Mutating a minibinder against an archaeal MoaD/ThiS family protein

The binder covers a patch of exposed strands and adjoining loops, reaching to the C-terminal tail of its target, a MoaD/ThiS family protein from a Nitrososphaerales archaeon. Every structure and outcome here is a computer prediction, and none is measured.

Target sequence: MIKVKAYGHLAKALGKAELEIDKSEIKVKDILALITSSDTNKSRFSPLTVLIAINGVEISALNREDTIVKSGDELTLIPITHGG

Starting binder, 68 residues: SEEEVFRKMEEYLKEMAELARKMKGNKEAQSRIIDYMISMVEVGDKLPPDLEEKLEEYLQEVLKIVRQ

In silico complex, binder last:
Amino acid sequence: MIKVKAYGHLAKALGKAELEIDKSEIKVKDILALITSSDTNKSRFSPLTVLIAINGVEISALNREDTIVKSGDELTLIPITHGG
Amino acid sequence: SEEEVFRKMEEYLKEMAELARKMKGNKEAQSRIIDYMISMVEVGDKLPPDLEEKLEEYLQEVLKIVRQ
């Protein structure tokens, strides 16, 4: 299980602060596509407006959106802009 | 008050910016920066719109430093 923790208006948009994804591995960008299947959420989860970290490490130090997240990892989503 | 909260956030931003520059690649430092950003996000939900906008500017600066 991959754990996704969202904060601020991202948690509200997802309906909960914590999600689990049942995959052995998946790219960050594919996680974002999976959790934003509704049209209204796509702009909220852009890497331009959201800090994305895996196990406390921001993805620019890894492979950015192509970073592979594996089962047992924790993905953290922190909004840069406030949606209220 | 709202100004006190904002001033504390500004102090934390300065400390986190210094930490980010000195500790690039350090996982514990990045974790502290992430915890700080979470706290700023949670306080921002309580701010009036003009202070919320200023907080967004600070969060963007922190992200810029983290991504260097």

The binder presents its second and third helices to the target. Mutations always refer to the binder, and each mutant is built on and compared with the reference, the best design so far.

1. What does E11G+M23K+S31R+E52R do? Binder Glu11 and Met23 make no steady target contact, Ser31 grazes target Gly56, and Glu52 rests on target His82. The mutant is predicted to improve binding and becomes the reference. Arg31 brushes target Asn55 and Gly56, while Arg52 stays on His82. Contacts change little, so the added positive charge may be what helps.

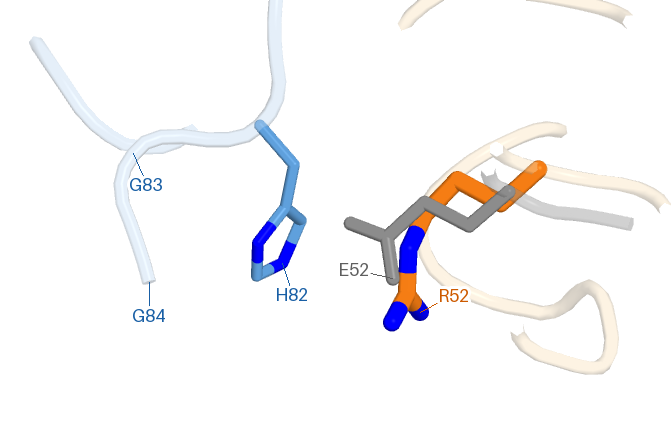
E52R beside target His82, Gly83 and Gly84, with the old side chain gray, the new one orange and target residues blue. In every panel, a dashed line is a polar contact in that particular model; some don't hold up in repeat predictions, and the text doesn't count them.

2. How does D45Q+R67G fare? Binder Asp45 skims target Gly8 and His82. Binder Arg67 hydrogen-bonds to the backbone of target Pro47 and Val50, forms a salt bridge with Glu58 and leans on Ser60. Predicted affinity falls steeply, and no reliable pose emerges. Glycine lacks a side chain for these interactions and destabilizes helices, making it the likelier cause.

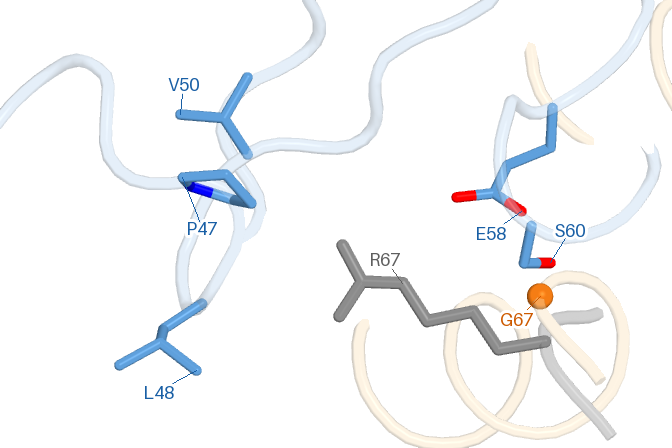
R67G, overlaid on the reference pose, near target Pro47, Val50, Glu58 and Ser60.

3. Binder Arg31 lies lightly against target Asn55 and Gly56, Leu59 against target Ile80, and Arg67 pairs with target Glu58. What follows from R31L+L59F+R67Y? It ranks far lower, with no dependable placement. Tyrosine cannot form the salt bridge, though the other mutations may share the blame.

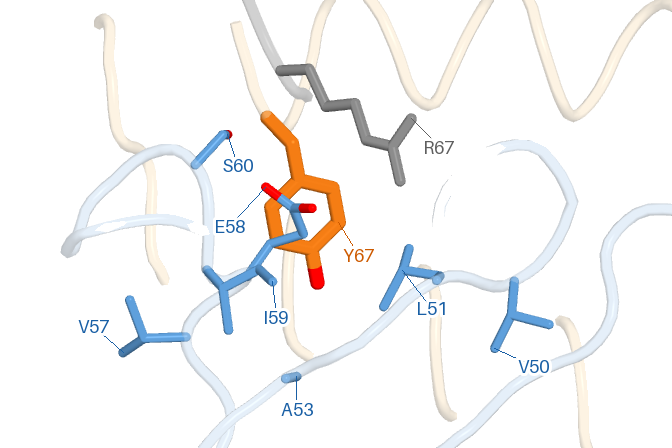
R67Y, superimposed on the reference pose, near target Val50, Leu51, Glu58 and Ser60.

4. What about I34D+D45E+L59F+R67V? Binder Ile34 sits against target Leu51, Gly56 and Ile78, while Asp45, Leu59 and Arg67 have the contacts just described. The set is predicted to be severely damaging and leaves the pose uncertain. Aspartate would bring charge to a nonpolar patch, and valine cannot replace arginine's polar bonds; either could suffice.

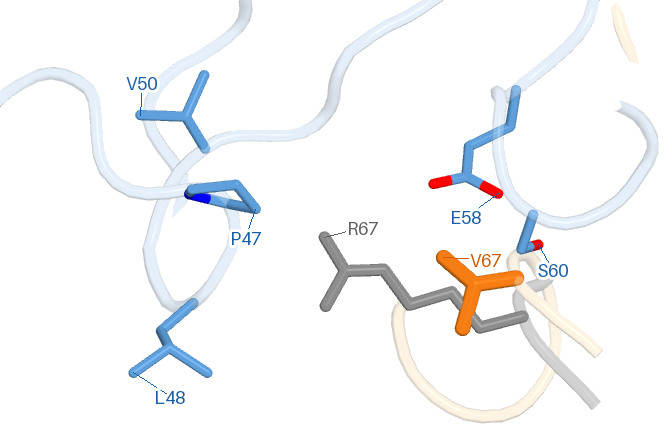
R67V, placed on the reference pose, near target Pro47, Val50, Glu58 and Ser60.

5. Where does R31W+I34L+V41L+L63I rank? Binder Arg31 and Ile34 flank target Gly56, Val41 meets target Pro79, and Leu63 covers target Leu51 and Ile80. It ranks much lower, and the complex cannot be modelled with confidence. Bulky tryptophan and reshaped aliphatic side chains may spoil a close fit.

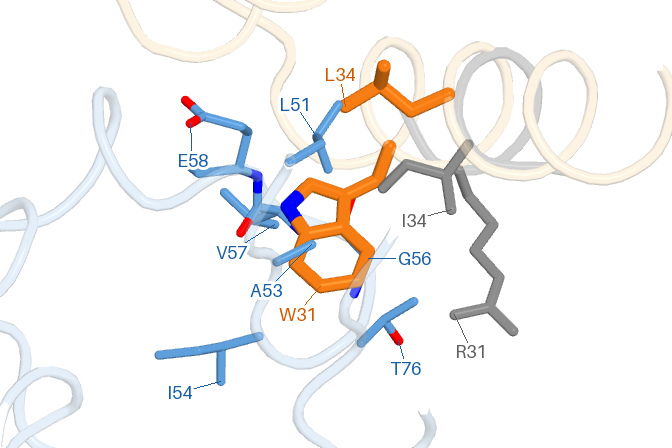
R31W and I34L, overlaid on the reference pose, near target Leu51, Gly56 and Val57.

6. Binder Ile34 contacts target Leu51, Gly56 and Ile78, and Leu59 contacts target Ile80. What is the effect of I34T+L59K? Predicted affinity rises sharply, and this mutant becomes the reference. Thr34 hydrogen-bonds to the backbone of target Gly56, Lys59 still lies on Ile80, and binder Gln30 and Arg31 settle against target Val57. A small, neutral hydroxyl plausibly suits the loop's exposed backbone, while lysine's long stem preserves nonpolar contact. Their contributions cannot be separated.

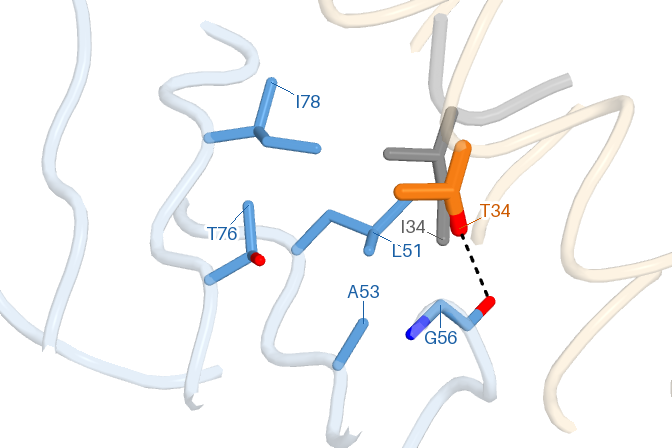
I34T among target Leu51, Ala53, Gly56, Thr76 and Ile78.

7. How does E56K+R67K compare? Binder Glu56 rests on target Thr81 and His82, bonding to the latter's backbone, and Arg67 bridges to target Glu58. The pair is predicted to impair binding. Lys67 keeps the salt bridge and backbone bonds, but Lys56 only grazes the tail. The lost His82 hydrogen bond seems the likelier cost.

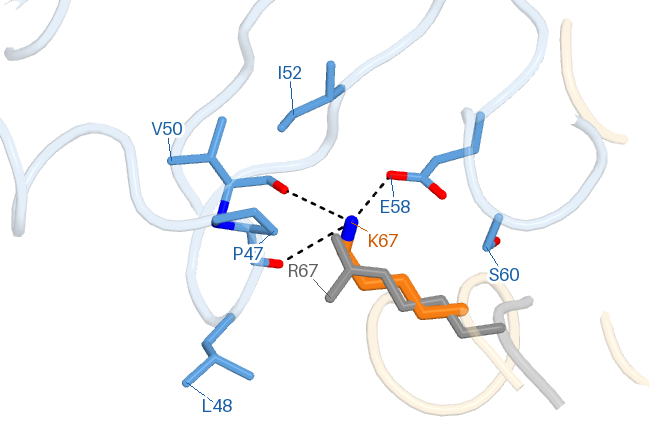
R67K near target Pro47, Val50, Glu58 and Ser60.

8. What happens with K27L+R31Y+V41T+Q60E? Binder Lys27 touches target Val57, and Arg31 lies along target Gly56 and Val57, now bonding to the Asn55 backbone. Binder Val41 meets target Tyr7 and Pro79, and Gln60 meets target Ile80. Predicted affinity falls a long way. The packing survives, but Tyr31 lacks the Asn55 bond. Lost positive charge, or greater polarity beside nonpolar residues, may also count.

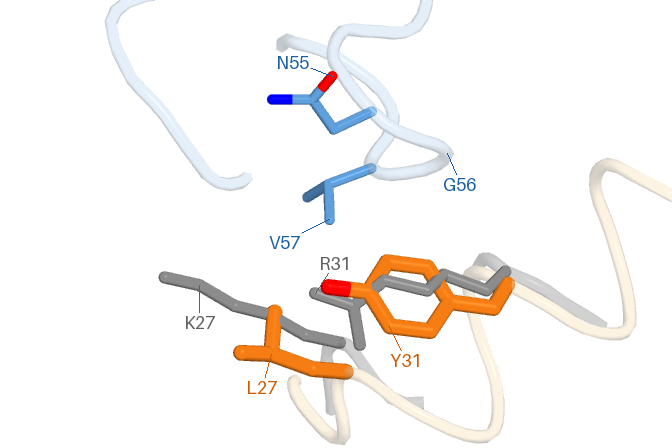
R31Y and K27L beside target Asn55, Gly56 and Val57.

9. Binder Leu63 spans target Leu51, Glu58 and Ile80, next to Arg67 and its polar network. What does L63I+R67F bring? It is predicted to be very damaging. Ile63 reaches only Ile80. Phe67 covers Leu51, Glu58 and Ile80, but has no salt bridge or bonds to the Pro47 and Val50 backbone. Its packing apparently cannot repay these losses.

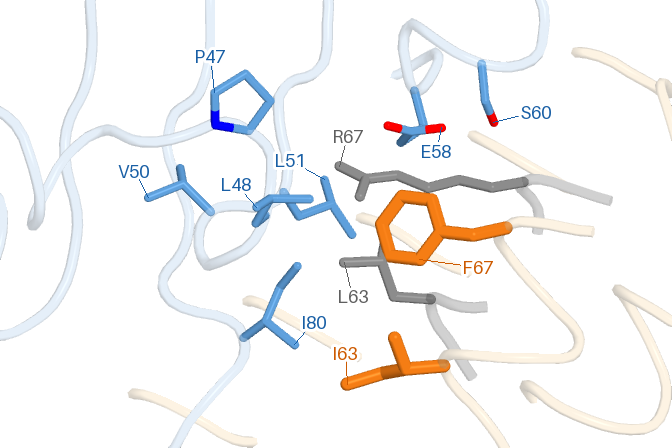
R67F and L63I near target Val50, Leu51, Glu58 and Ile80.

10. What comes of R31S+R52E, which restores two starting residues? Binder Arg31 lines target Asn55 to Val57, and Arg52 touches target His82. The mutant ranks far below the reference. Ser31 makes just a backbone hydrogen bond with Gly56, while Glu52 still meets His82. At least one arginine therefore seems important, perhaps for reach or charge.

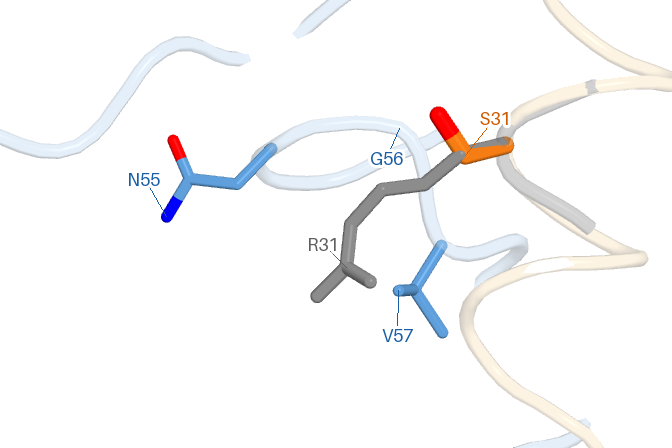
R31S beside target Asn55, Gly56 and Val57.

11. How does E56P+L63F+V66I do? Binder Glu56 bonds to target His82, Leu63 sits between target Leu51 and Ile80, and Val66 touches target Glu58. It is predicted to impair binding greatly. Pro56 loses the hydrogen bond and may kink its helix. Phe63 adds contact with target Val50 and Ile66 with Leu51, but binder Arg67 loses its Val50 bond, possibly through crowding.

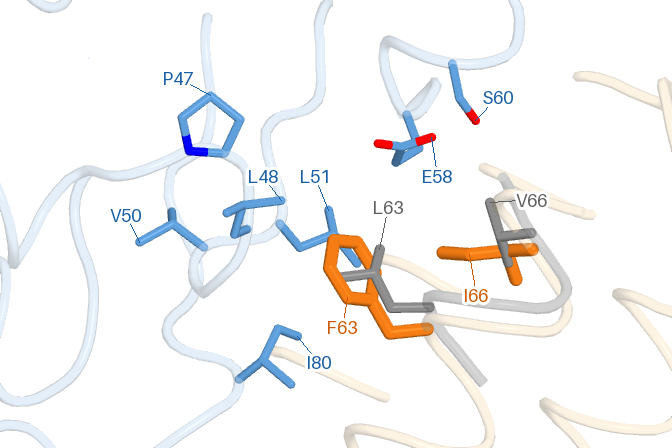
L63F and V66I near target Val50, Leu51, Glu58 and Ile80.

12. Binder Lys59 lies on target Ile80, and Val66 on target Glu58. Where does K59L+V66I land? Predicted affinity falls markedly. Both positions keep their partners, and Ile66 adds a backbone hydrogen bond to target Ser60. Elsewhere, binder Arg31, Met37 and Val41 lose contact with target Val57, Ile78 and Tyr7, respectively, suggesting that the second helix shifts.

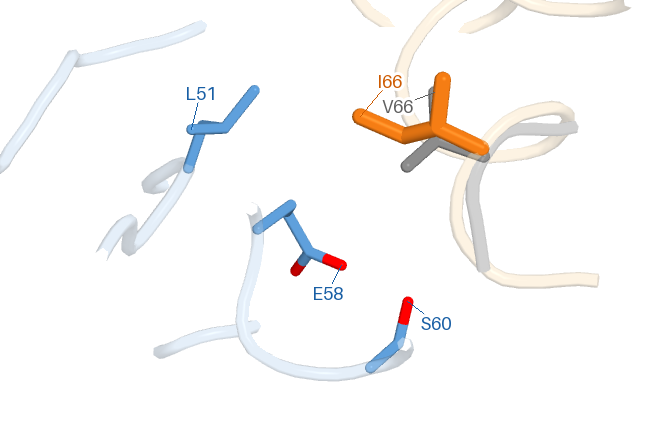
V66I near target Leu51, Glu58 and Ser60.

13. What does E42D+Q60M change? Binder Glu42 has no lasting target contact, and Gln60 rests on target Ile80. The pair is predicted to be advantageous and becomes the reference. Met60 reaches target Thr49 as well as Ile80, while Asp42 just brushes target Gly8. Methionine's flexible, nonpolar chain is the more plausible contributor.

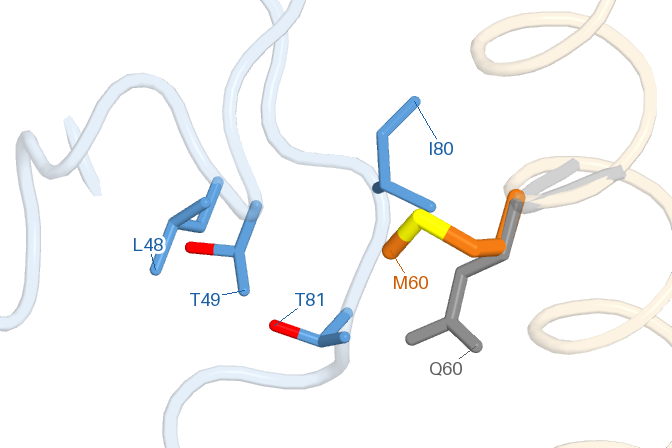
Q60M near target Leu48, Thr49, Ile80 and Thr81.

14. Binder Lys27 touches target Val57, and Val66 touches target Glu58. How does K27R+V66A rank? It ranks lower. Arg27 stays on Val57, but Ala66 leaves Glu58 and only skims target Ser60. Alanine is probably too small to cover this edge.

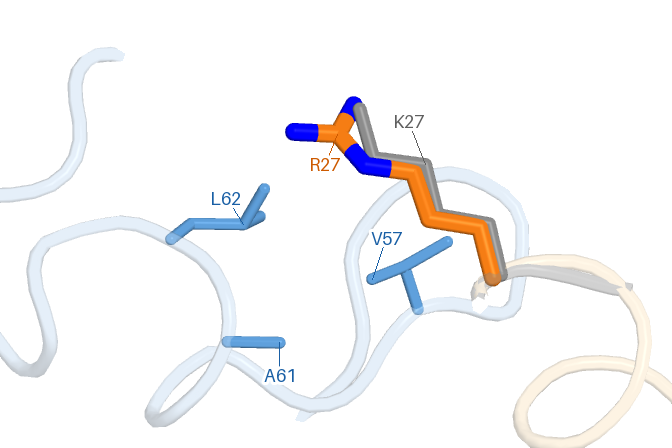
K27R near target Val57, Ala61 and Leu62.

15. What results from K27P+S39K+M40A? Binder Lys27 contacts target Val57, whereas Ser39 and Met40 have no steady partners. Predicted affinity rises, making this the reference. Pro27 hardly reaches Val57, and Lys39 and Ala40 remain out of contact. However, binder Gln30 regains Val57, and Lys59 bonds to the backbone of target Pro79 and Ile80, although Arg31 loses its Asn55 bond. The benefit may be indirect, with proline perhaps steadying the start of the second helix.

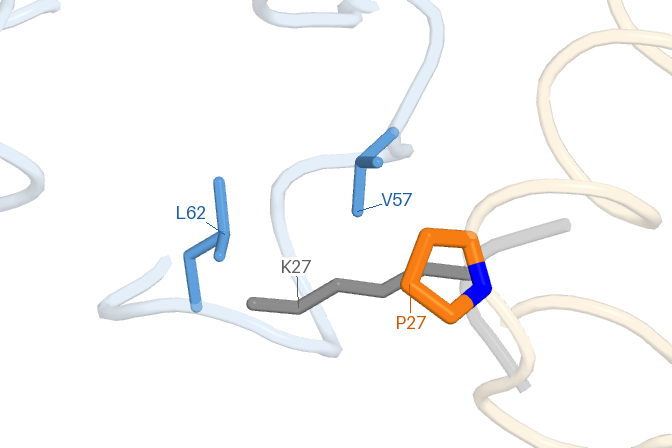
K27P near target Val57 and Leu62.

16. How does Q30S+R52Q+K59M perform? Binder Gln30 touches target Val57 and bonds to the Glu58 backbone, Arg52 meets target His82, and Lys59 bonds to target Pro79 and Ile80. The trio is predicted to impair binding. Ser30 and Gln52 keep those contacts, but Met59 packs against Ile80 without hydrogen bonds. Losing these bonds, or the positive charges, could explain the drop.

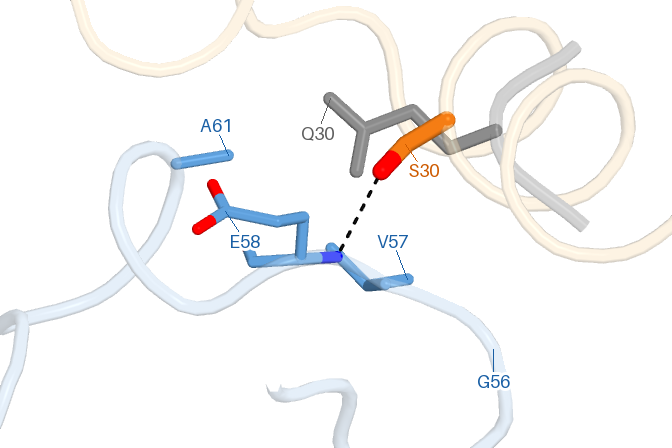
Q30S near target Gly56, Val57, Glu58 and Ala61.

17. Binder Pro27 grazes target Val57, and Glu56 contacts target Thr81 and the His82 backbone. What does P27I+E56L yield? Predicted affinity falls. Ile27 packs against Val57 and Leu56 against Ile80 and Thr81, but the His82 bond disappears, as do binder Lys59's backbone bonds. The tail appears to favor polar partners over extra nonpolar contact.

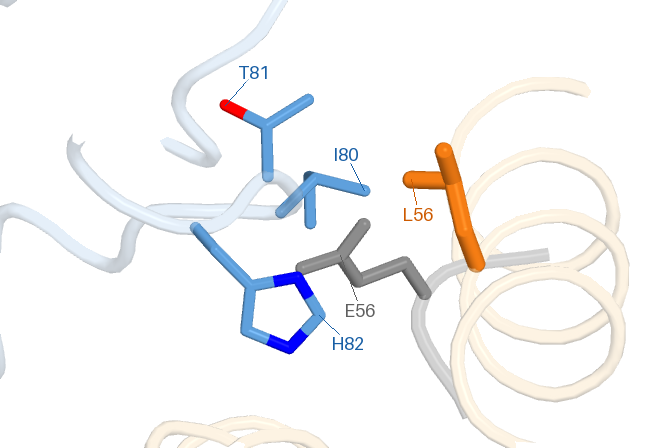
E56L beside target Ile80, Thr81 and His82.

The best design is mutant 15, which carries forward the mutations of mutants 1, 6 and 13. It ranks far higher than the start, and its interface is predicted with confidence.

Final binder: SEEEVFRKMEGYLKEMAELARKKKGNPEAQRRITDYMIKAVDVGDKLPPDLREKLEEYKMEVLKIVRQ

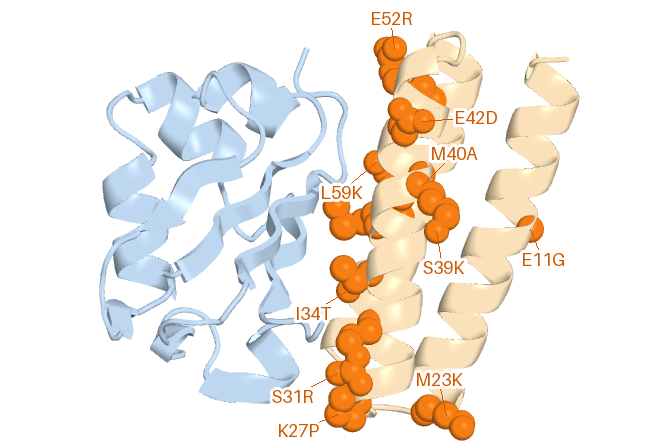
The final complex, with the target pale blue, the binder pale orange and side chains differing from the start as orange spheres.

The predictions favor a nonpolar center ringed by hydrogen bonds to the target's backbone. Binder Met37, Ile38, Val41, Met60 and Leu63 cover target Tyr7, Leu51, Ile78, Pro79 and Ile80. Along the target loop from Gly56 to Glu58, the favored binder residues are a small hydroxyl-bearing threonine at 34, arginine at 31 and a polar residue such as glutamine at 30. Binder Arg67 supplies a long, positive side chain for target Glu58 and the Pro47 and Val50 backbone, with medium-sized Val66 alongside. At the target's tail, binder Lys59 and Glu56 provide backbone bonds, and Arg52 rests on His82.

The predictions disfavor uncharged residues at binder position 67, nonpolar ones at 59, replacing Glu56 or Arg31, and resizing or reshaping Leu63 and Val66. Because every mutant combines several mutations, each of these single-position preferences remains an inference.